The target is ubiquitin-fold modifier-conjugating enzyme 1 from Dictyostelium discoideum.

Target sequence: MDNHTKQTVQQIPLLTVKAGPRDGDKWIDRLKEEYQALIKYVEINKKADNDWFNIESNPLGTRWQGKCWYIYNFKKYEFDLEFDMPVTYPETAPEIAIPELDGKTEKMYRGGKICLTIHFKPLWSRNVPHFGIAHALALGLAPWLAAEVPHLVDNGIIKHKEDK

Starting nanobody, numbered sequentially along the chain: EVQLLESGGGEVQPGGSLRLSCAASGFTFSDSPMSWYRQAPGKQREWVSTIITDGYTDYAESVKGRFTISRDNAKNTLYLQMSSLRAEDTAVYYCAKRTKWFSVRPGDEKNVDYWGQGTLVTVKP

Backbone model:
């Protein structure tokens, strides 16, 4: 984990409520923490001129969708993303999908679910229940985009919308 | 047809209080996040506050600690309790219905489906 990622993650509020989607009122309390952490993370990113995602949830907080962006060679690449909160959340991190990239990279499972490094799950497990969605984005999706988007662009697998 | 009807505006002295209401119809009120925005003369519309369906609230820095957003799903009504009012709070206040998905950007107008007609709040000099 590089120093920039470590510094960013340290600024994201830690969560306290250990609750998943089926835990009634405790899930509502957990969702409030999730929104608080995500809003703070967006503010941090805006101040750093790196406003790289926008996500939203359904009313129950169980389905999330949105967009993410990565800048490579002075072009901004945009992807749709989605994930469901696992029944065992927060023990299990959400599996983030980028469906439009399904089948275009080996760093992905079926349905466009991004394949993270072998270090992610142990890191997540050590930090239950303090890591939330914002941490999955910062420690999972952001490093994945940084590793894969340059490769996909350089090999002509994806093109910027202005080049299509 | 979605309708958002604001009320409760008027003139108030500095330091005073007002409570704005927004009567909502034409959609499932309990499913939608709701916001207040305001527009002062000659200025761009600015976000004031958002409440999502599970009761999470957020506020612009300029009103934090002075304004309280709330909702009554049984009455399909959104509220804004304003206190410690200042001259700079003078504006037309708009009720806003957001898309029913809860955004991590509570002030972004891209997620507003419908706007009310507004109610004028004047804080006397």
């Amino acid at each position: 984990m590089d120093n920039h990622t470590k510094q960013t993650v340290q600024q994201i509020p830690l969560l306290t409520v250990k609750a998943g989607p089926r835990d009634g009122d405790k899930w509502i309390d957990r969702l409030k923490e999730e929104y608080q952490a995500l809003i703070k993370y967006v503010e941090i990113n805006k101040k750093a001129d790196n406003d790289w995602f926008n996500i939203e949830s359904n009313p129950l907080g169980t389905r999330w969708q949105g967009k993410c962006w990565y800048i490579y060679n002075f072009k901004k690449y945009e992807f749709d993303l989605e994930f469901d909160m696992p029944v065992t959340y927060p023990e299990t991190a959400p599996e983030i999908a980028i469906p439009e990239l399904d089948g275009k990279t080996e760093k992905m499972y079926r349905g466009g679910k991004i394949c993270l490094t072998i270090h992610f799950k142990p890191l997540w497990s050590r930090n239950v229940p303090h890591f939330g969605i914002a941490h999955a984005l910062a420690l999972g999706l952001a490093p994945w985009l940084a590793a894969e988007v340059p490769h996909l662009v350089d090999n002509g697998i994806i093109k910027h919308k202005e080049d299509k | 047809e979605v309708q958002l009807l604001e009320s409760g505006g008027g003139e108030v002295q500095p330091g005073g209080s007002l409570r704005l209401s927004c009567a909502a119809s034409g959609f499932t009120f309990s499913d939608s996040p709701m916001s207040w925005y305001r527009q002062a003369p000659g200025k761009q519309r600015e976000w004031v506050s958002t409440i999502i369906t599970d009761g999470y609230t957020d506020y612009a820095e300029s009103v934090k600690g002075r304004f309280t957003i709330s909702r009554d799903n049984a009455k399909n009504t959104l509220y804004l309790q304003m206190s410690s009012l200042r001259a700079e709070d003078t504006a037309v206040y708009y009720c806003a219905k957001r898309t029913k998905w809860f955004s991590v950007r509570p002030g972004d107008e891209k997620n507003v489906d419908y706007w009310g007609q507004g109610t004028l709040v004047t804080v006397k000099p």

All structures and binding outcomes here are computed predictions, not measurements.

The first mutant is W101S, in the binder's CDR3, where Trp101 lies across target Glu56, Ser57, Asn58, Arg63 and Gln65. Computed binding is about the same, so the starting design remains the baseline. Ser101 touches only target Ser57. New contacts elsewhere, including binder Lys100 against target Pro59, may offset the loss.

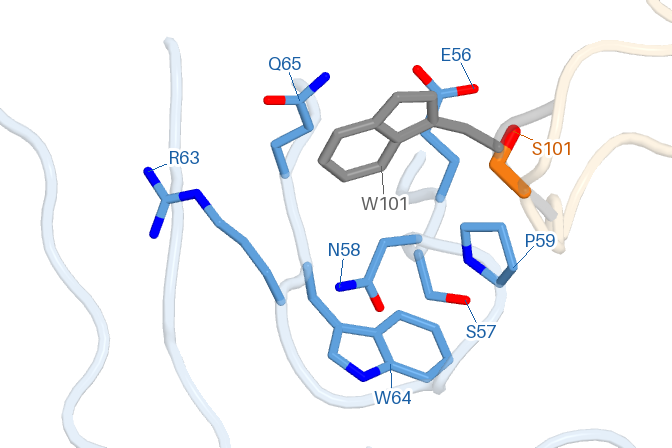
W101S, with the old side chain in gray, the new one in orange and target residues, including Glu56, Ser57 and Arg63, in blue. The close-ups each come from a single predicted structure, whose polar contacts are dashed; the text counts only contacts that most of the models share.

R105N replaces a CDR3 arginine that forms a salt bridge with target Asp51, hydrogen-bonds to the Phe53 backbone and rests on Asn54, close to the positive Lys46. The mutant is predicted to bind far more weakly. Asn105 cannot be placed reliably in the model, so loss of the arginine's polar contacts is only a plausible cause.

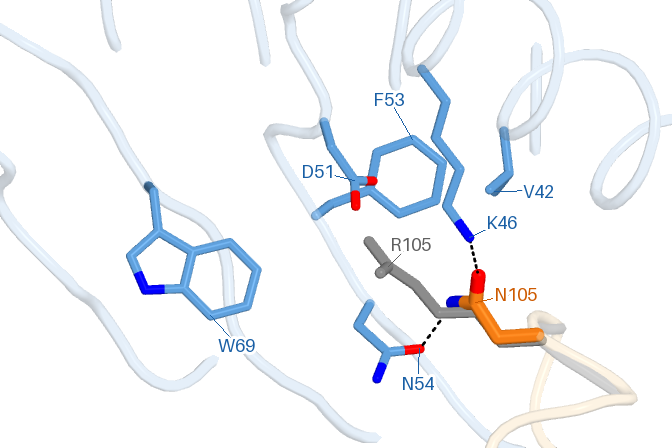
R105N, with target Lys46, Asp51, Phe53 and Asn54.

In CDR2, Y56I changes a tyrosine that sits against Gln36 and Ile39 of a target helix. The modelled interface improves, and Y56I enters the baseline. Ile56 contacts target Lys32 and Tyr35 instead, suggesting that a compact, branched side chain suits the nonpolar parts of those residues.

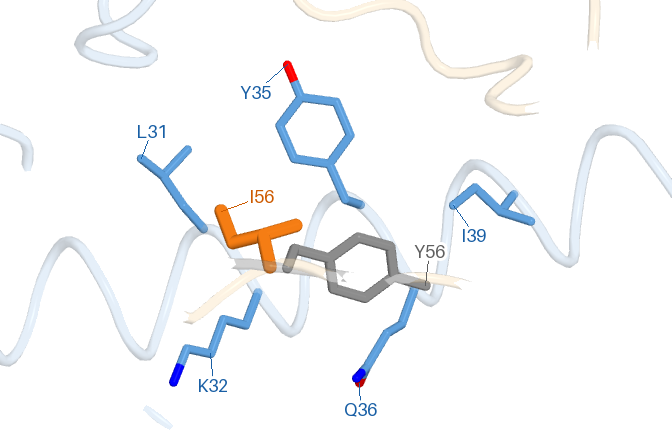
Y56I, with target Lys32, Tyr35, Gln36 and Ile39.

P106Y substitutes the CDR3 proline that rests on target Ile39. Computed binding goes down sharply. Despite its size, Tyr106 only grazes target Tyr35 and Ile39. Proline restricts the backbone, so it may hold a loop shape that tyrosine cannot maintain.

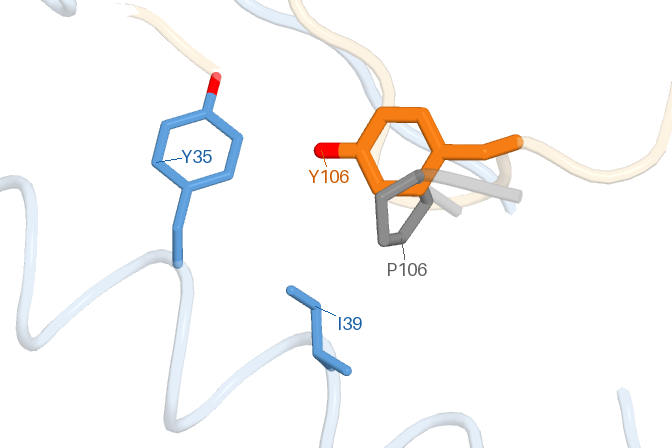
P106Y, with target Tyr35 and Ile39.

D58L alters a CDR2 aspartate that only brushes target Ile39. Predicted binding is essentially unchanged, and the baseline keeps Asp58. Leu58 reaches target Tyr35, but binder Phe102 loses its backbone hydrogen bond to that residue and binder Val104 loses contact with it. The gain and the losses may cancel.

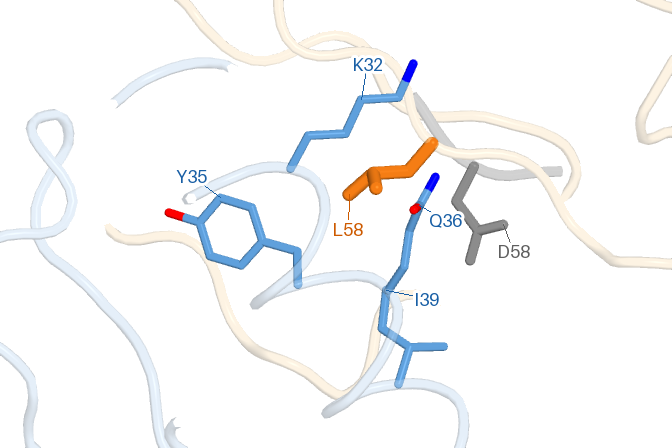
D58L, with target Lys32, Tyr35, Gln36 and Ile39.

D54F replaces another CDR2 aspartate, which has no consistent target contact in the current baseline. The substitution is predicted to stabilize the complex slightly and is carried forward with Y56I. Phe54 meets target Ile28 and Leu31, probably covering a hydrophobic stretch of helix that offers little to a carboxylate.

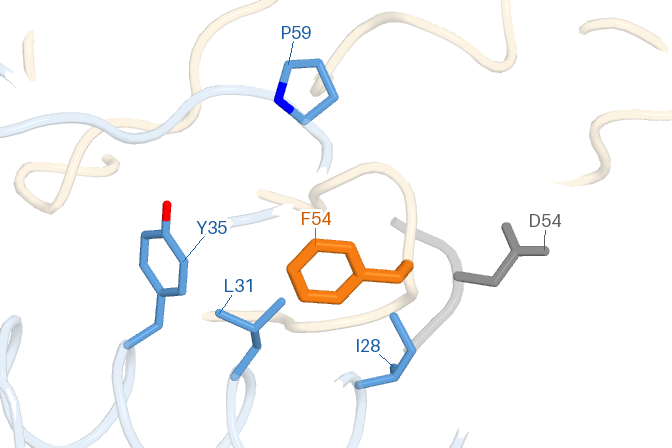
D54F, with target Ile28, Leu31, Tyr35 and Pro59.

R105G removes the side chain that pairs with target Asp51 and, in this baseline, hydrogen-bonds to both Asn54 and the Phe53 backbone. This mutant is a far poorer predicted binder. Gly105 makes only glancing contact with target Val42, and its binder neighbors Val104 and Pro106 lose their packing against target Ile55 and Ile39. Losing the polar anchor, perhaps with added flexibility, seems to loosen the loop.

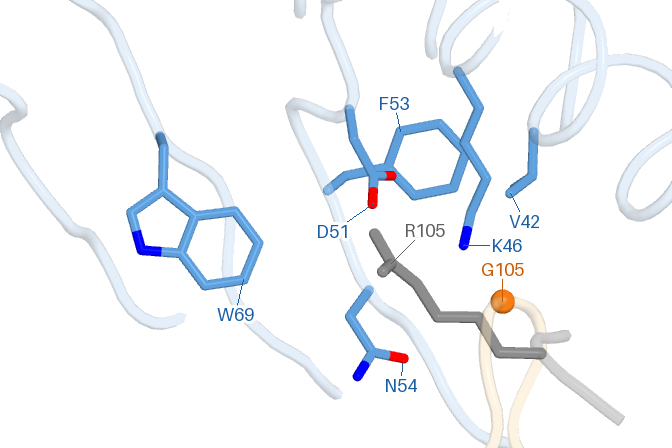
R105G, with target Val42, Asp51, Phe53 and Asn54.

F102M changes a CDR3 residue that lies against target Tyr35 and Pro59 while its backbone hydrogen-bonds to Tyr35 and the Ser57 backbone. Computed binding holds about level, and Phe102 stays in the baseline. Met102 reproduces all these contacts, which suggests that a flexible hydrophobic side chain can stand in for the ring.

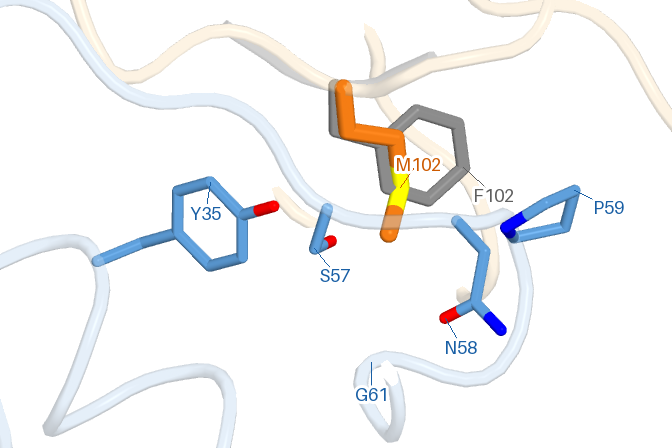
F102M, with target Tyr35, Ser57 and Pro59.

W101Y puts a smaller aromatic in place of the tryptophan spanning target Glu56 to Asn58, Arg63 and Gln65. The modelled interface deteriorates. Tyr101 keeps target Glu56 and Asn58 and adds Pro59, but gives up the rest. Binder Phe102 and Pro106 also lose their packing against target Tyr35 and Ile39, so the cost may lie partly in a shift of the loop.

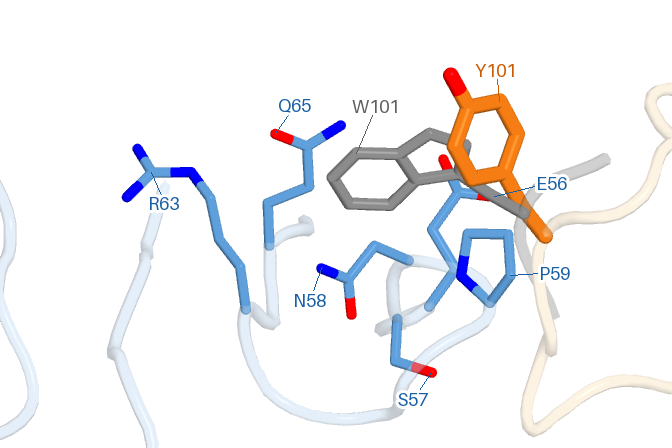
W101Y, with target Glu56, Asn58, Pro59, Arg63 and Gln65.

V104F enlarges a CDR3 valine that sits among target Tyr35, Leu38 and Ile55 and makes a backbone-to-backbone hydrogen bond with Ile55. The substitution is predicted to destabilize the complex greatly. Phe104 touches the same residues and reaches target Trp64, but the hydrogen bond is gone. The bulky ring probably pushes the loop away from the target strand.

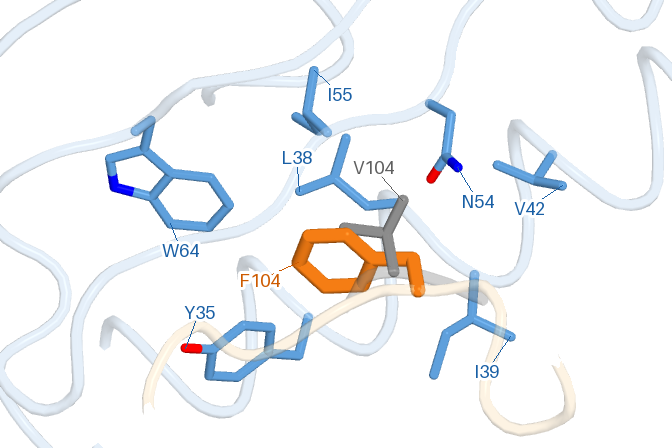
V104F, with target Tyr35, Leu38, Ile55 and Trp64.

R105L puts a hydrophobic residue where arginine engages target Asp51, Phe53 and Asn54. Computed binding falls steeply. Leu105 lies against target Val42 and Asn54, but its side chain can form neither a salt bridge nor hydrogen bonds. Nonpolar contact apparently cannot replace them here.

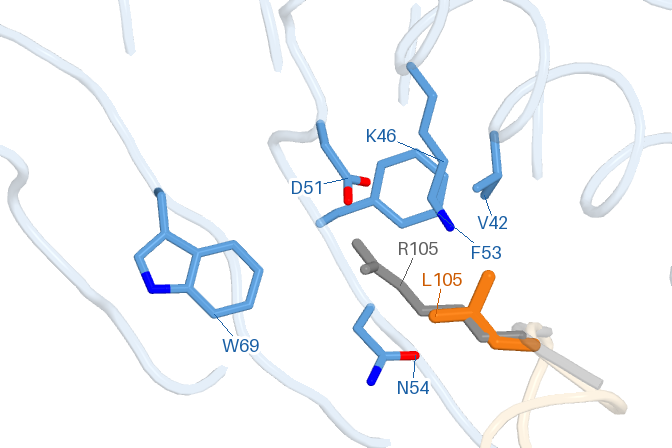
R105L, with target Val42, Asp51, Phe53 and Asn54.

R105N returns, now on the Y56I+D54F baseline, again replacing the arginine bonded to target Asp51, Phe53 and Asn54. The mutant is predicted to bind more weakly. This time Asn105 hydrogen-bonds to target Lys46 and Asn54. Like glycine and leucine, however, it lacks the links to Asp51 and the Phe53 backbone, which are likely what sets arginine apart.

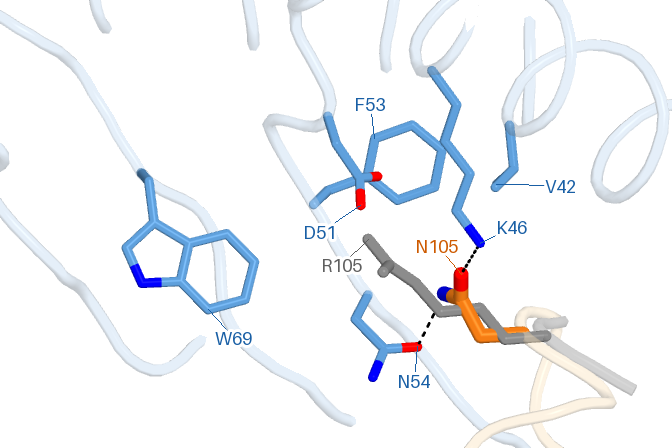
R105N, with target Val42, Lys46, Asp51 and Asn54.

S103M lengthens a CDR3 serine that lightly touches target Tyr35, Asn54, Ile55 and Glu56. The modelled interface deteriorates severely. Met103 still skims all of these but Asn54, and the contacts do not explain so large an effect.

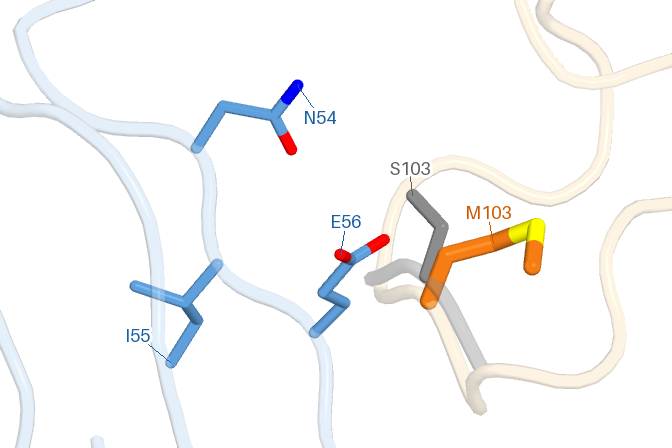
S103M, with target Asn54, Ile55 and Glu56.

W101N places a small amide where tryptophan covers target Glu56 to Asn58, Arg63 and Gln65. Computed binding goes down slightly. Asn101 hydrogen-bonds to target Glu56 and stays against Ser57. Size alone does not explain this position, since serine is tolerated in the starting design. Both tyrosine and asparagine cost binder Phe102 its packing against target Tyr35, which may matter more.

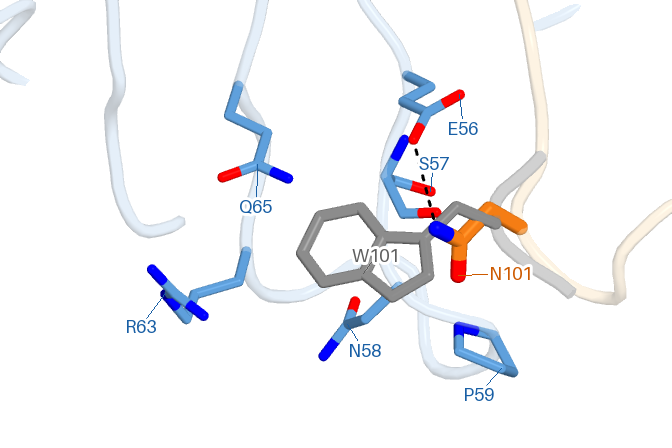
W101N, with target Glu56, Ser57, Arg63 and Gln65.

D58L is tried on the Y56I+D54F baseline, where Asp58 contacts target Ile39 and lies near the like-charged Glu43. The mutant is predicted to bind more tightly and becomes the baseline. Leu58 settles against target Tyr35, binder Phe54 gains target Pro59 and Leu60, and binder Ile56 gains target Ile28. Relief of charge repulsion and broader hydrophobic contact probably both contribute. Only D54F separates this mutant from the earlier, neutral D58L, so the benefit appears to depend on Phe54.

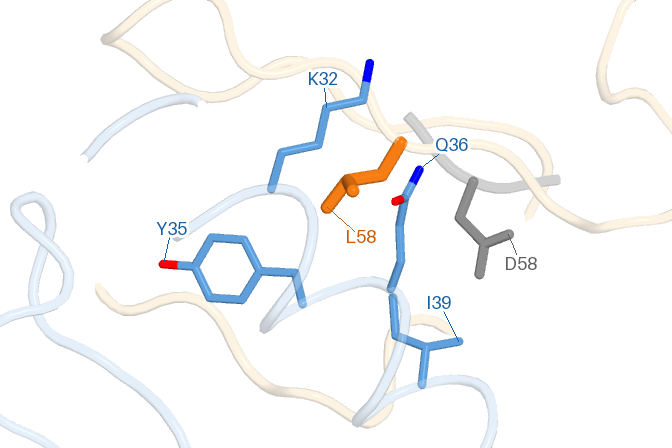
D58L, with target Tyr35, Ile39 and their helix neighbors Lys32 and Gln36.

The best design overall is D54F+Y56I+D58L, a far better predicted binder than the start, with a confidently modelled interface.

Its sequence: EVQLLESGGGEVQPGGSLRLSCAASGFTFSDSPMSWYRQAPGKQREWVSTIITFGITLYAESVKGRFTISRDNAKNTLYLQMSSLRAEDTAVYYCAKRTKWFSVRPGDEKNVDYWGQGTLVTVKP

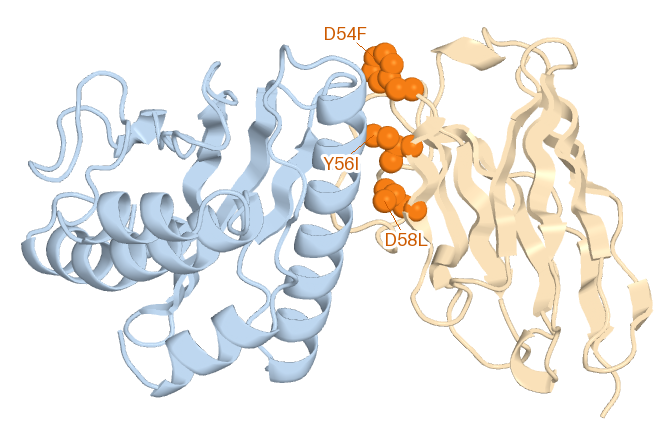
The whole final complex, with the target in pale blue, the binder in pale orange and the D54F+Y56I+D58L side chains as orange spheres.

Against this target, the predictions favor a hydrophobic CDR2. Binder Phe54 covers target Ile28, Pro59 and Leu60, while the aliphatic Ile52, Ile56 and Leu58 of the binder gather around target Tyr35, with Ile56 extending along the helix to Ile28. Leucine at 58 is favored over aspartate only alongside Phe54.

In CDR3, the predictions favor keeping Arg105 for target Asp51 and the Phe53 backbone, a compact Val104 for backbone pairing with target Ile55, and Pro106 against target Ile39. Binder Ser103, which hydrogen-bonds to target Asn54 in the final model, is also worth keeping. Position 102 accepts phenylalanine or methionine, and nothing tried at 101 improves on tryptophan. The changes to avoid are replacing Arg105 and adding bulk at binder positions 103, 104 or 106, which bring the largest losses in computed binding.